Client: Which surface of the target, an FAD-binding FR-type domain-containing protein from Candidatus Dojkabacteria bacterium, does this 75-residue minibinder cover?

The target sequence is: MPVKIFKSKIAYVEEIAESVHKLNIPLNEGETIEFEAGQFVNLLVAPGVRRSYSIASTPSYNTGIDLIADSVIGGPGSQFFANAKVGDNIEFLGPLGNFVYKEEEKPAYIFATGTGAVPFISMVTYALETLNTTRQIKLFLGFRHEKNVFYKDHFERLASYFPNFEFILSLSQPERDWQGYRGRITEHYLKAVETEKNFAGYVCGSRKMIDDVVLNLTNAGVVKENIYYEQYY

The starting binder is: MSNYFSHADWDEFFTTVLDLAEELGAEVDLSEVIRMILDHDREMVRVGGGGRSHREVVDDMLRELREYVREQARR

Folding the sequences together gives this model.
């Protein structure tokens, strides 16, 4: 797919968790974007200021894209998403990146926290619903608080419909009445890899998060060359 | 596949290329720019930065990208 600059308008804006916004950006009539699940776009968020965002929608939706970002830090990208309104002009460059879903025989284990989950919304949904894969897929998704969680219902529905998909959602600082997994995802994925070390690992997030996951997995006997990552910053 | 350059690095690369291209009135081939970045990325993954810090590798990439844009402006 050749890289292009797309100029469009925002068709939908939703705050899907505290300070996390989803934008739907349809392309102009007759335009398409051909991308692979996991790729990102580079968005013009202010004059002379560009920020990259993973595509949240699946490649089967090629007449537009969905983007998701948090606004916690308050930089230009965060401000763009927090202030976005239906009808606003938007310009992006893409598709970009080589962190993409690949069908394989071995299981896929996915490790994400916060908005590091975004490329995996695309990957998991595409693999299960479009490719109809029988591959075993396990997603370890971590957030701090319940108010930070997004796409929980989506992943739960996928897990209920596709027996080859398991979704493990863990909160490090949940409310007292939280009935799901507690703590950082580290505890949960280390338990899983005691009995399965031959998988393709997918990690997305900060450099520190990626380094921690890679170190923990390799110390547990996972082959480093089977771990793939995308670093946000 | 593992990547060497982060989203933030790519942000800096595209900002630099597109701003300089506009300043100089140059037309740049974005597919070529991406190929240049991916080639360096792949090599840096292979050699682990080649004894340079991440920032030094990024600065080297930026120098190459600026030179490419300046070459396009001379056409």
């Amino acid at each position: 797919m050749p890289v292009k600059i797309f100029k469009s308008k925002i068709a939908y804006v939703e705050e899907i968790a505290e300070s996390v916004h989803k934008l739907n950006i349809p392309l102009n009539e007759g335009e398409t974007i051909e991308f692979e699940a996991g790729q990102f776009v580079n968005l013009l968020v202010a004059p002379g200021v560009r920020r990259s965002y993973s595509i949240a929608s699946t490649p089967s939706y090629n007449t537009g894209i969905d983007l998701i970002a948090d606004s916690v830090i308050g930089g230009p990208g965060s401000q763009f998403f927090a202030n976005a309104k239906v009808g606003d002009n938007i310009e992006f460059l893409g598709p970009l990146g080589n962190f993409v879903y690949k069908e394989e025989e071995k299981p896929a284990y996915i490790f994400a926290t916060g908005t590091g989950a975004v490329p995996f919304i695309s990957m998991v949904t595409y693999a299960l619903e479009t490719l109809n894969t029988t591959r075993q897929i396990k997603l370890f998704l971590g957030f701090r608080h319940e108010k930070n969680v997004f796409y929980k219902d989506h992943f739960e529905r996928l897990a209920s419909y596709f027996p080859n998909f398991e979704f493990i959602l863990s909160l490090s600082q949940p409310e007292r009445d939280w009935q799901g997994y507690r703590g950082r995802i580290t505890e949960h994925y280390l338990k899983a890899v005691e009995t399965e070390k031959n998988f393709a690992g997918y990690v997305c997030g900060s450099r520190k998060m990626i380094d921690d996951v890679v170190l923990n997995l390799t110390n547990a006997g996972v082959v480093k060359e089977n771990i793939y990552y995308e670093q946000y910053y | 596949m593992s990547n060497y350059f982060s989203h933030a690095d790519w942000d800096e690369f595209f900002t630099t290329v597109l701003d300089l291209a506009e300043e100089l009135g140059a037309e740049v081939d974005l597919s070529e720019v991406i190929r240049m970045i991916l080639d360096h990325d792949r090599e840096m993954v292979r050699v682990g930065g080649g004894g340079r810090s991440h920032r030094e590798v990024v600065d080297d990439m930026l120098r190459e990208l600026r030179e490419y844009v300046r070459e396009q402006a001379r056409r």

Consultant: It covers a patch of strands and loops. The binder's opening loop runs along the target's last strand, around Ile227 to Gln231. Its first helix lies across target Phe40, Asn42, Arg50 and Ser52, and its second reaches target Val3, Ile5 and Leu96. All the structures and effects I describe come from a prediction model, and real binding may differ.

Client: Is Ser2Asn, in the binder's opening loop, predicted to strengthen or weaken binding?

Consultant: It is predicted to strengthen it. Serine hydrogen-bonds to the backbone of target Ile227 and rests against Tyr229. Asparagine, whose amide can both donate and accept, keeps those contacts and also bonds to the Tyr229 backbone, though that alone does not establish the cause of the gain. The substitution is carried forward.

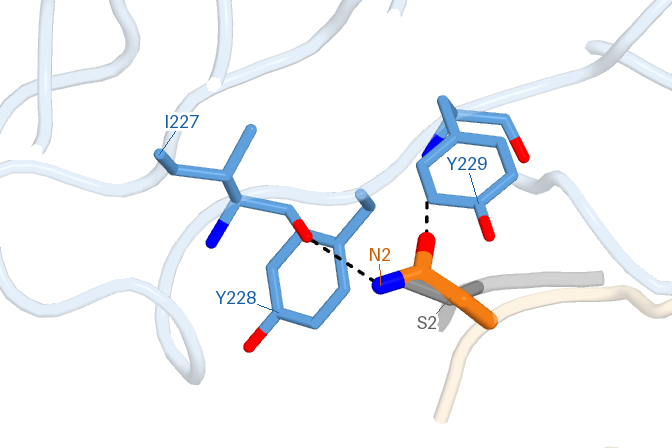
Ser2Asn beside target Ile227, Tyr228 and Tyr229, with the old side chain in gray, the new one in orange and the target's residues in blue. These views use one predicted model apiece and draw its polar contacts as dashes; some don't hold up in repeat predictions, and the text doesn't count them.

Client: True or false: adding Trp10Tyr makes the binder hold less tightly than the best design so far.

Consultant: False; it is predicted to bind more tightly. Both rings sit against target Phe40 from the first helix, so the contacts do not explain the improvement. Perhaps tryptophan is bulkier than this spot comfortably allows. Tyr10 is kept.

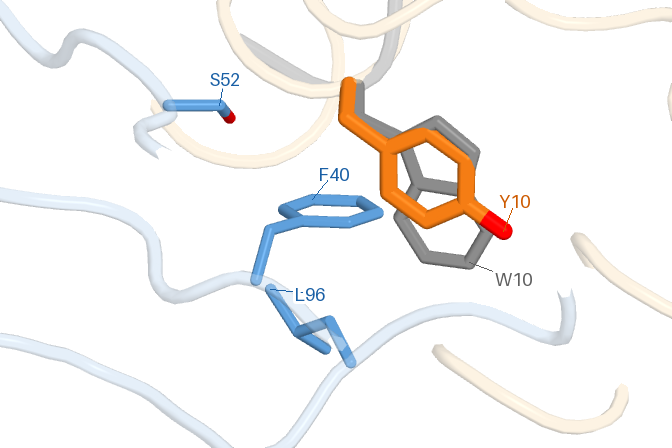
Trp10Tyr with target Phe40, Ser52 and Leu96.

Client: Would a design with Tyr4Phe be preferred for engaging the target?

Consultant: No; neither version is predicted to bind better. This removes a hydroxyl from a binder loop residue that makes no lasting contact with the target in either form. Tyr4 stays.

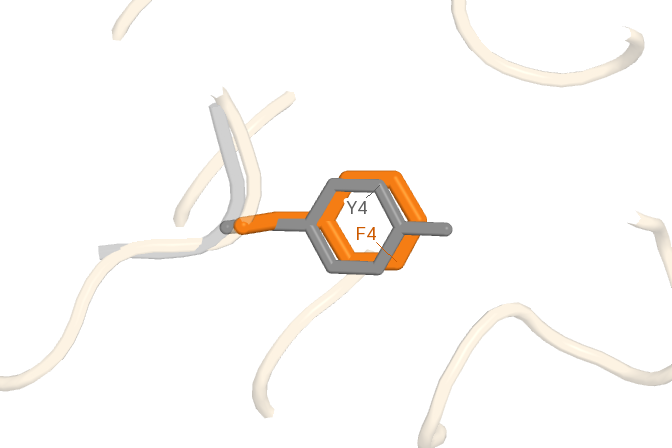
Tyr4Phe, with no target residue near enough to be drawn.

Client: Would Asn3Leu, next door, leave the binder binding any differently?

Consultant: Yes, far more weakly in the prediction. Binder Asn3 hydrogen-bonds to target Glu230, whereas leucine only lies against Glu230 and Asn98. The likely problem is a greasy side chain among polar groups that it cannot bond with. Asn3 stays.

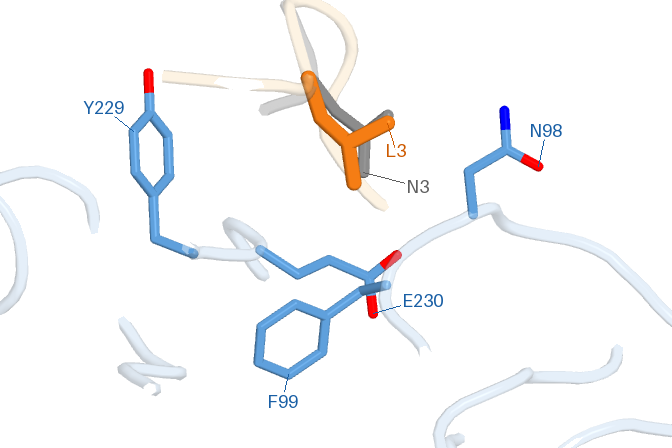
Asn3Leu among target Asn98, Phe99, Tyr229 and Glu230.

Client: In the binder's second helix, is Ile34His expected to strengthen or weaken binding?

Consultant: It is expected to strengthen it. Histidine keeps isoleucine's contacts with target Val3 and Leu96 and adds a hydrogen bond to the backbone of Gly97. A ring that can both pack and bond plausibly suits a site where nonpolar side chains adjoin exposed backbone.

Other contacts shift too, so that bond may not be the whole explanation. Binder Asn3 trades its bond to target Glu230 for one to the Tyr229 backbone, and binder Tyr10 gains target Leu96. Binder Leu30 exchanges target Leu93 for Val3, while binder Phe14 loses target Asn42. His34 joins Asn2 and Tyr10 in the best design so far.

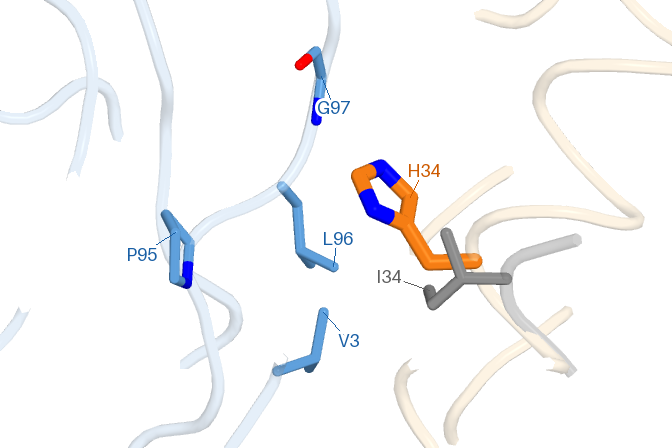
Ile34His with target Val3, Pro95, Leu96 and Gly97.

Client: True or false: the Asn2Trp design binds less tightly than that one.

Consultant: False; predicted binding is roughly equal. Tryptophan gives up the bonds to the backbone of target Ile227 and Tyr229 and keeps only the contact with Tyr228. Its broad ring may compensate, or those bonds may matter less than they appear to. Asn2 remains.

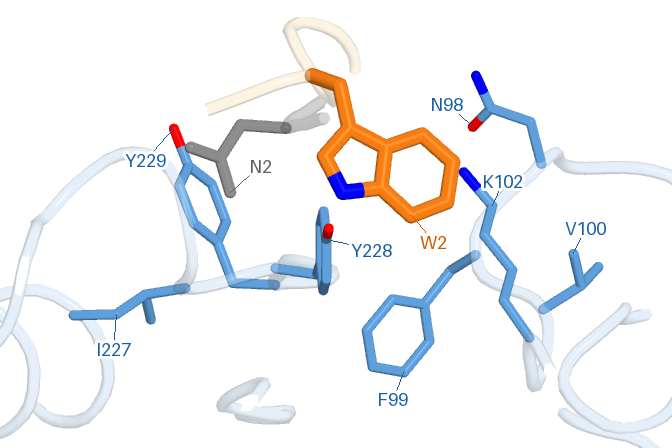
Asn2Trp with nearby target residues including Ile227, Tyr228 and Tyr229.

Client: Would Met1Ser be preferred over the best design so far?

Consultant: No; the model favors neither. Methionine, at the binder's tip, leans on target Glu225, while the short serine only grazes Tyr228. Binder Asn2 also loses its bond to the target's Tyr229 backbone, again suggesting that this bond is dispensable. Met1 stays.

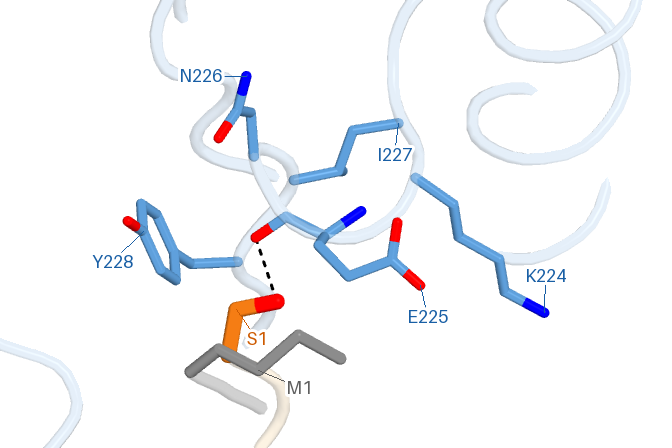
Met1Ser beside the target stretch from Lys224 to Tyr228.

Client: Would Leu18Phe, in the first helix, change how the binder binds?

Consultant: No, the predicted strength is essentially the same. Leucine touches target Arg50, and the larger phenylalanine reaches Ile5 and Leu93 as well. There is apparently room for a ring, but touching more nonpolar surface brings no clear benefit here. Leu18 stays.

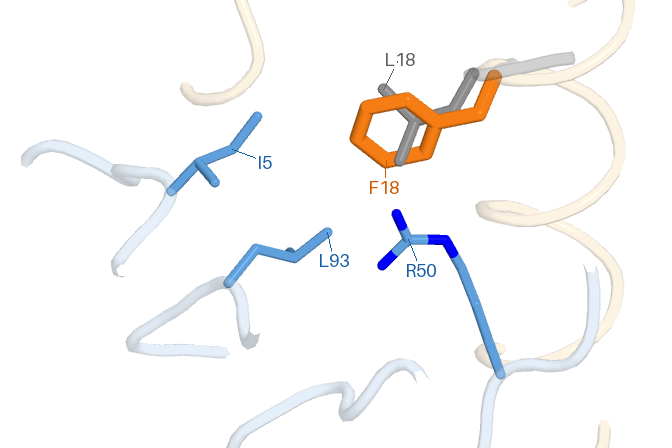
Leu18Phe with target Ile5, Arg50 and Leu93.

Client: Is Tyr10Asn predicted to strengthen or weaken binding?

Consultant: Neither; predicted binding stays about the same. Binder Tyr10 meets target Phe40 and Leu96, and the smaller, polar asparagine keeps only Phe40. This suggests that the position does not need an aromatic ring. The design keeps Tyr10.

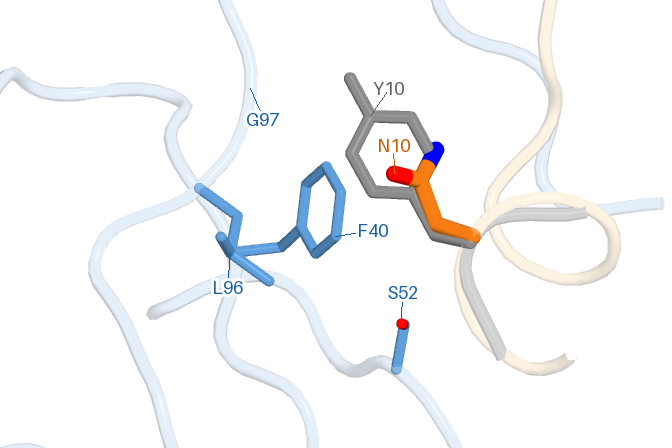
Tyr10Asn with target Phe40, Ser52, Leu96 and Gly97.

Client: True or false: Met1Lys makes the binder hold less tightly.

Consultant: False; the two are computed to bind about equally. Lysine could in principle pair with the negative charge of target Glu225, where methionine rests, but it only brushes Glu225 and Tyr228. A chain end may be too mobile to hold such a pairing. Met1 is retained.

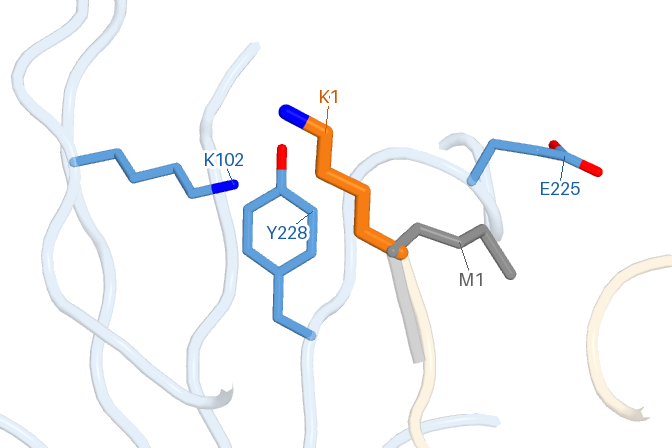
Met1Lys with target Lys102, Glu225 and Tyr228.

Client: Would the Asn2Tyr design be preferred for engaging the target?

Consultant: No; neither is expected to bind better. Tyrosine lies against target Tyr229 but loses the Tyr228 contact and asparagine's bonds to the target backbone. Meanwhile, binder Asn3 regains its bond to target Glu230, so the loop seems able to settle in different ways. Asn2 stays.

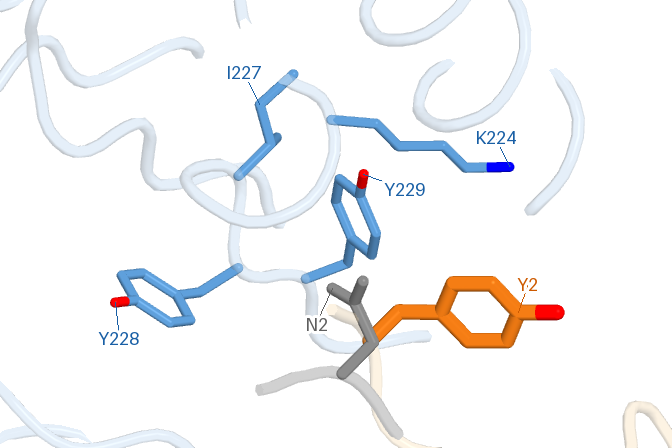
Asn2Tyr with target Lys224, Ile227, Tyr228 and Tyr229.

Client: Would Leu30Val, in the second helix, make any difference?

Consultant: Essentially none to predicted binding. Leucine spans target Val3 and Ile5, while the shorter valine reaches only Val3. The Ile5 contact appears to contribute little, at least while a nonpolar side chain still meets Val3. Leu30 stays.

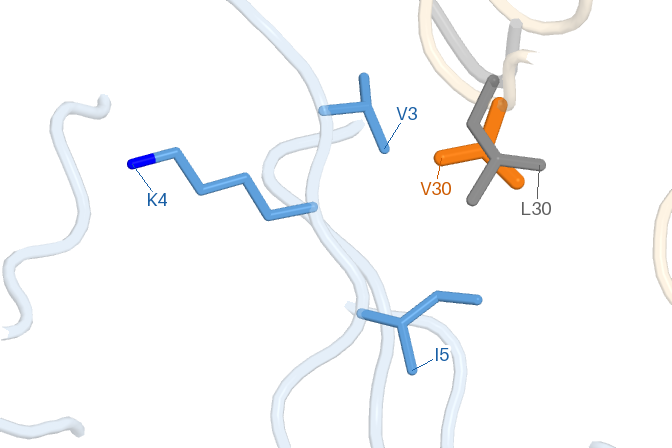
Leu30Val beside target Val3, Lys4 and Ile5.

Client: Does the model have Asn2Phe strengthening or weakening binding?

Consultant: Neither; it comes out about level. Phenylalanine loses asparagine's contacts along target Ile227 to Tyr229 and just skims Asn98. Since so little contact does as well, the backbone bonds cannot be essential, and why asparagine improves on serine remains unexplained. Asn2 is kept.

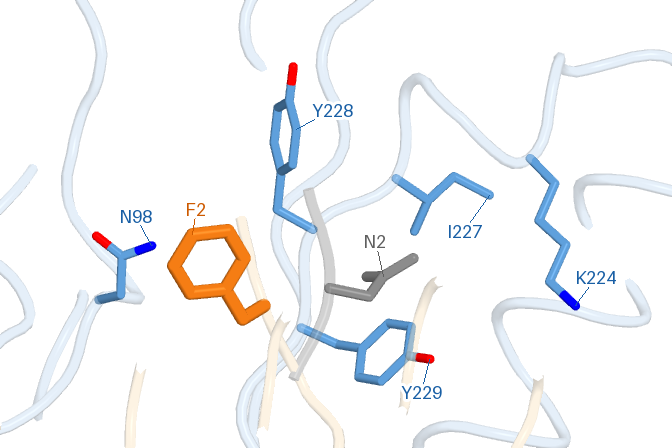
Asn2Phe with target Asn98, Lys224, Ile227, Tyr228 and Tyr229.

Client: True or false: the Phe5Tyr design binds less tightly than the best design so far.

Consultant: False; binding is expected to be much the same. Neither ring at this binder loop position stays in touch with the target, so the added hydroxyl has no evident partner there. Phe5 remains.

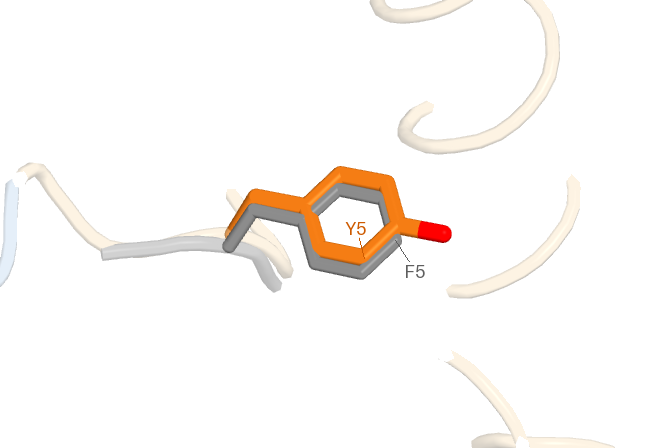
Phe5Tyr, with no target residue within drawing range.

Client: Would Tyr10Ala be preferred?

Consultant: No; the prediction does not separate them. Alanine still touches target Phe40 but loses Leu96, and binder Asn3 recovers its bond to target Glu230. With even a methyl group sufficient, the earlier gain at position 10 probably owes more to removing tryptophan than to anything special about tyrosine. Tyr10 stays.

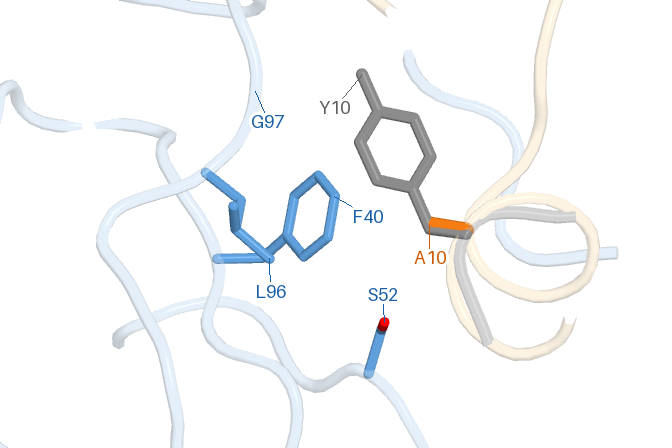
Tyr10Ala with target Phe40, Ser52, Leu96 and Gly97.

Client: Would Phe14Leu, in the first helix, leave the binder binding any differently?

Consultant: No, not appreciably in the model. Phenylalanine covers target Leu93 and Leu96. Leucine keeps Leu93 and swaps Leu96 for Asn42, while binder Leu30 picks up target Leu93. This nonpolar patch seems to accept either shape through small rearrangements. Phe14 stays.

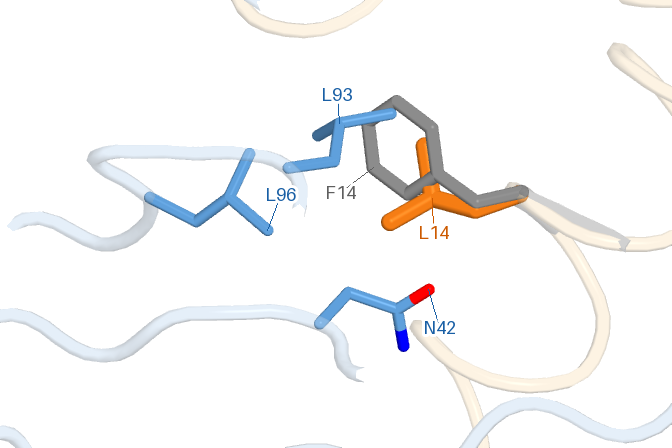
Phe14Leu with target Asn42, Leu93 and Leu96.

Client: Which design is best overall?

Consultant: The one carrying Ser2Asn, Trp10Tyr and Ile34His. It is predicted to bind far better than the starting binder, and the model is confident in its interface.

Its sequence is: MNNYFSHADYDEFFTTVLDLAEELGAEVDLSEVHRMILDHDREMVRVGGGGRSHREVVDDMLRELREYVREQARR

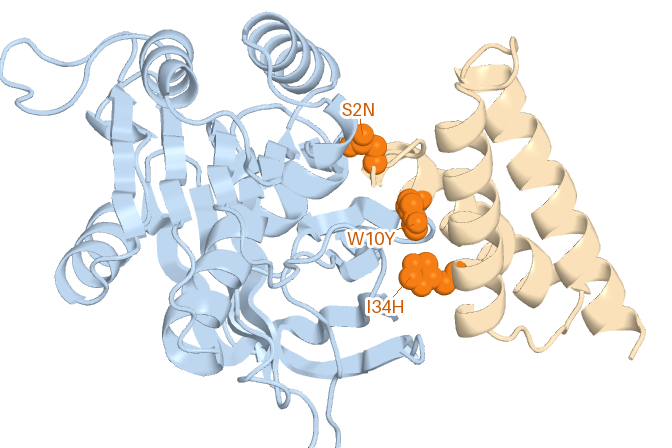
The whole final complex, with the target in pale blue, the binder in pale orange and the side chains that differ from the start as orange spheres.

Client: What does this target want from a binder?

Consultant: The predictions favor hydrogen bonds along its last strand, with nonpolar cover nearby. Binder Asn3 bonds to target Tyr229 or Glu230, and a polar side chain seems important there. At binder position 34, histidine is favored over isoleucine, touching target Val3 and Leu96 while bonding to the Gly97 backbone.

In the modelled core, binder His7 sits against target Phe40 and bonds to Glu230. The backbones of binder His7 and Ala8 pair with target Gln231 and Tyr232, and binder Asp11 bonds to target Asn42 and Ser52. These positions are not varied here, so preserving them is a cautious inference.

Binder positions 14, 18 and 30 each accept both nonpolar side chains tried. Position 2 takes asparagine or an aromatic ring, position 10 takes tyrosine, asparagine or alanine, and positions 1, 4 and 5 are indifferent to the changes tried. The predictions argue against serine at 2, tryptophan at 10 and, above all, leucine in place of the hydrogen-bonding Asn3.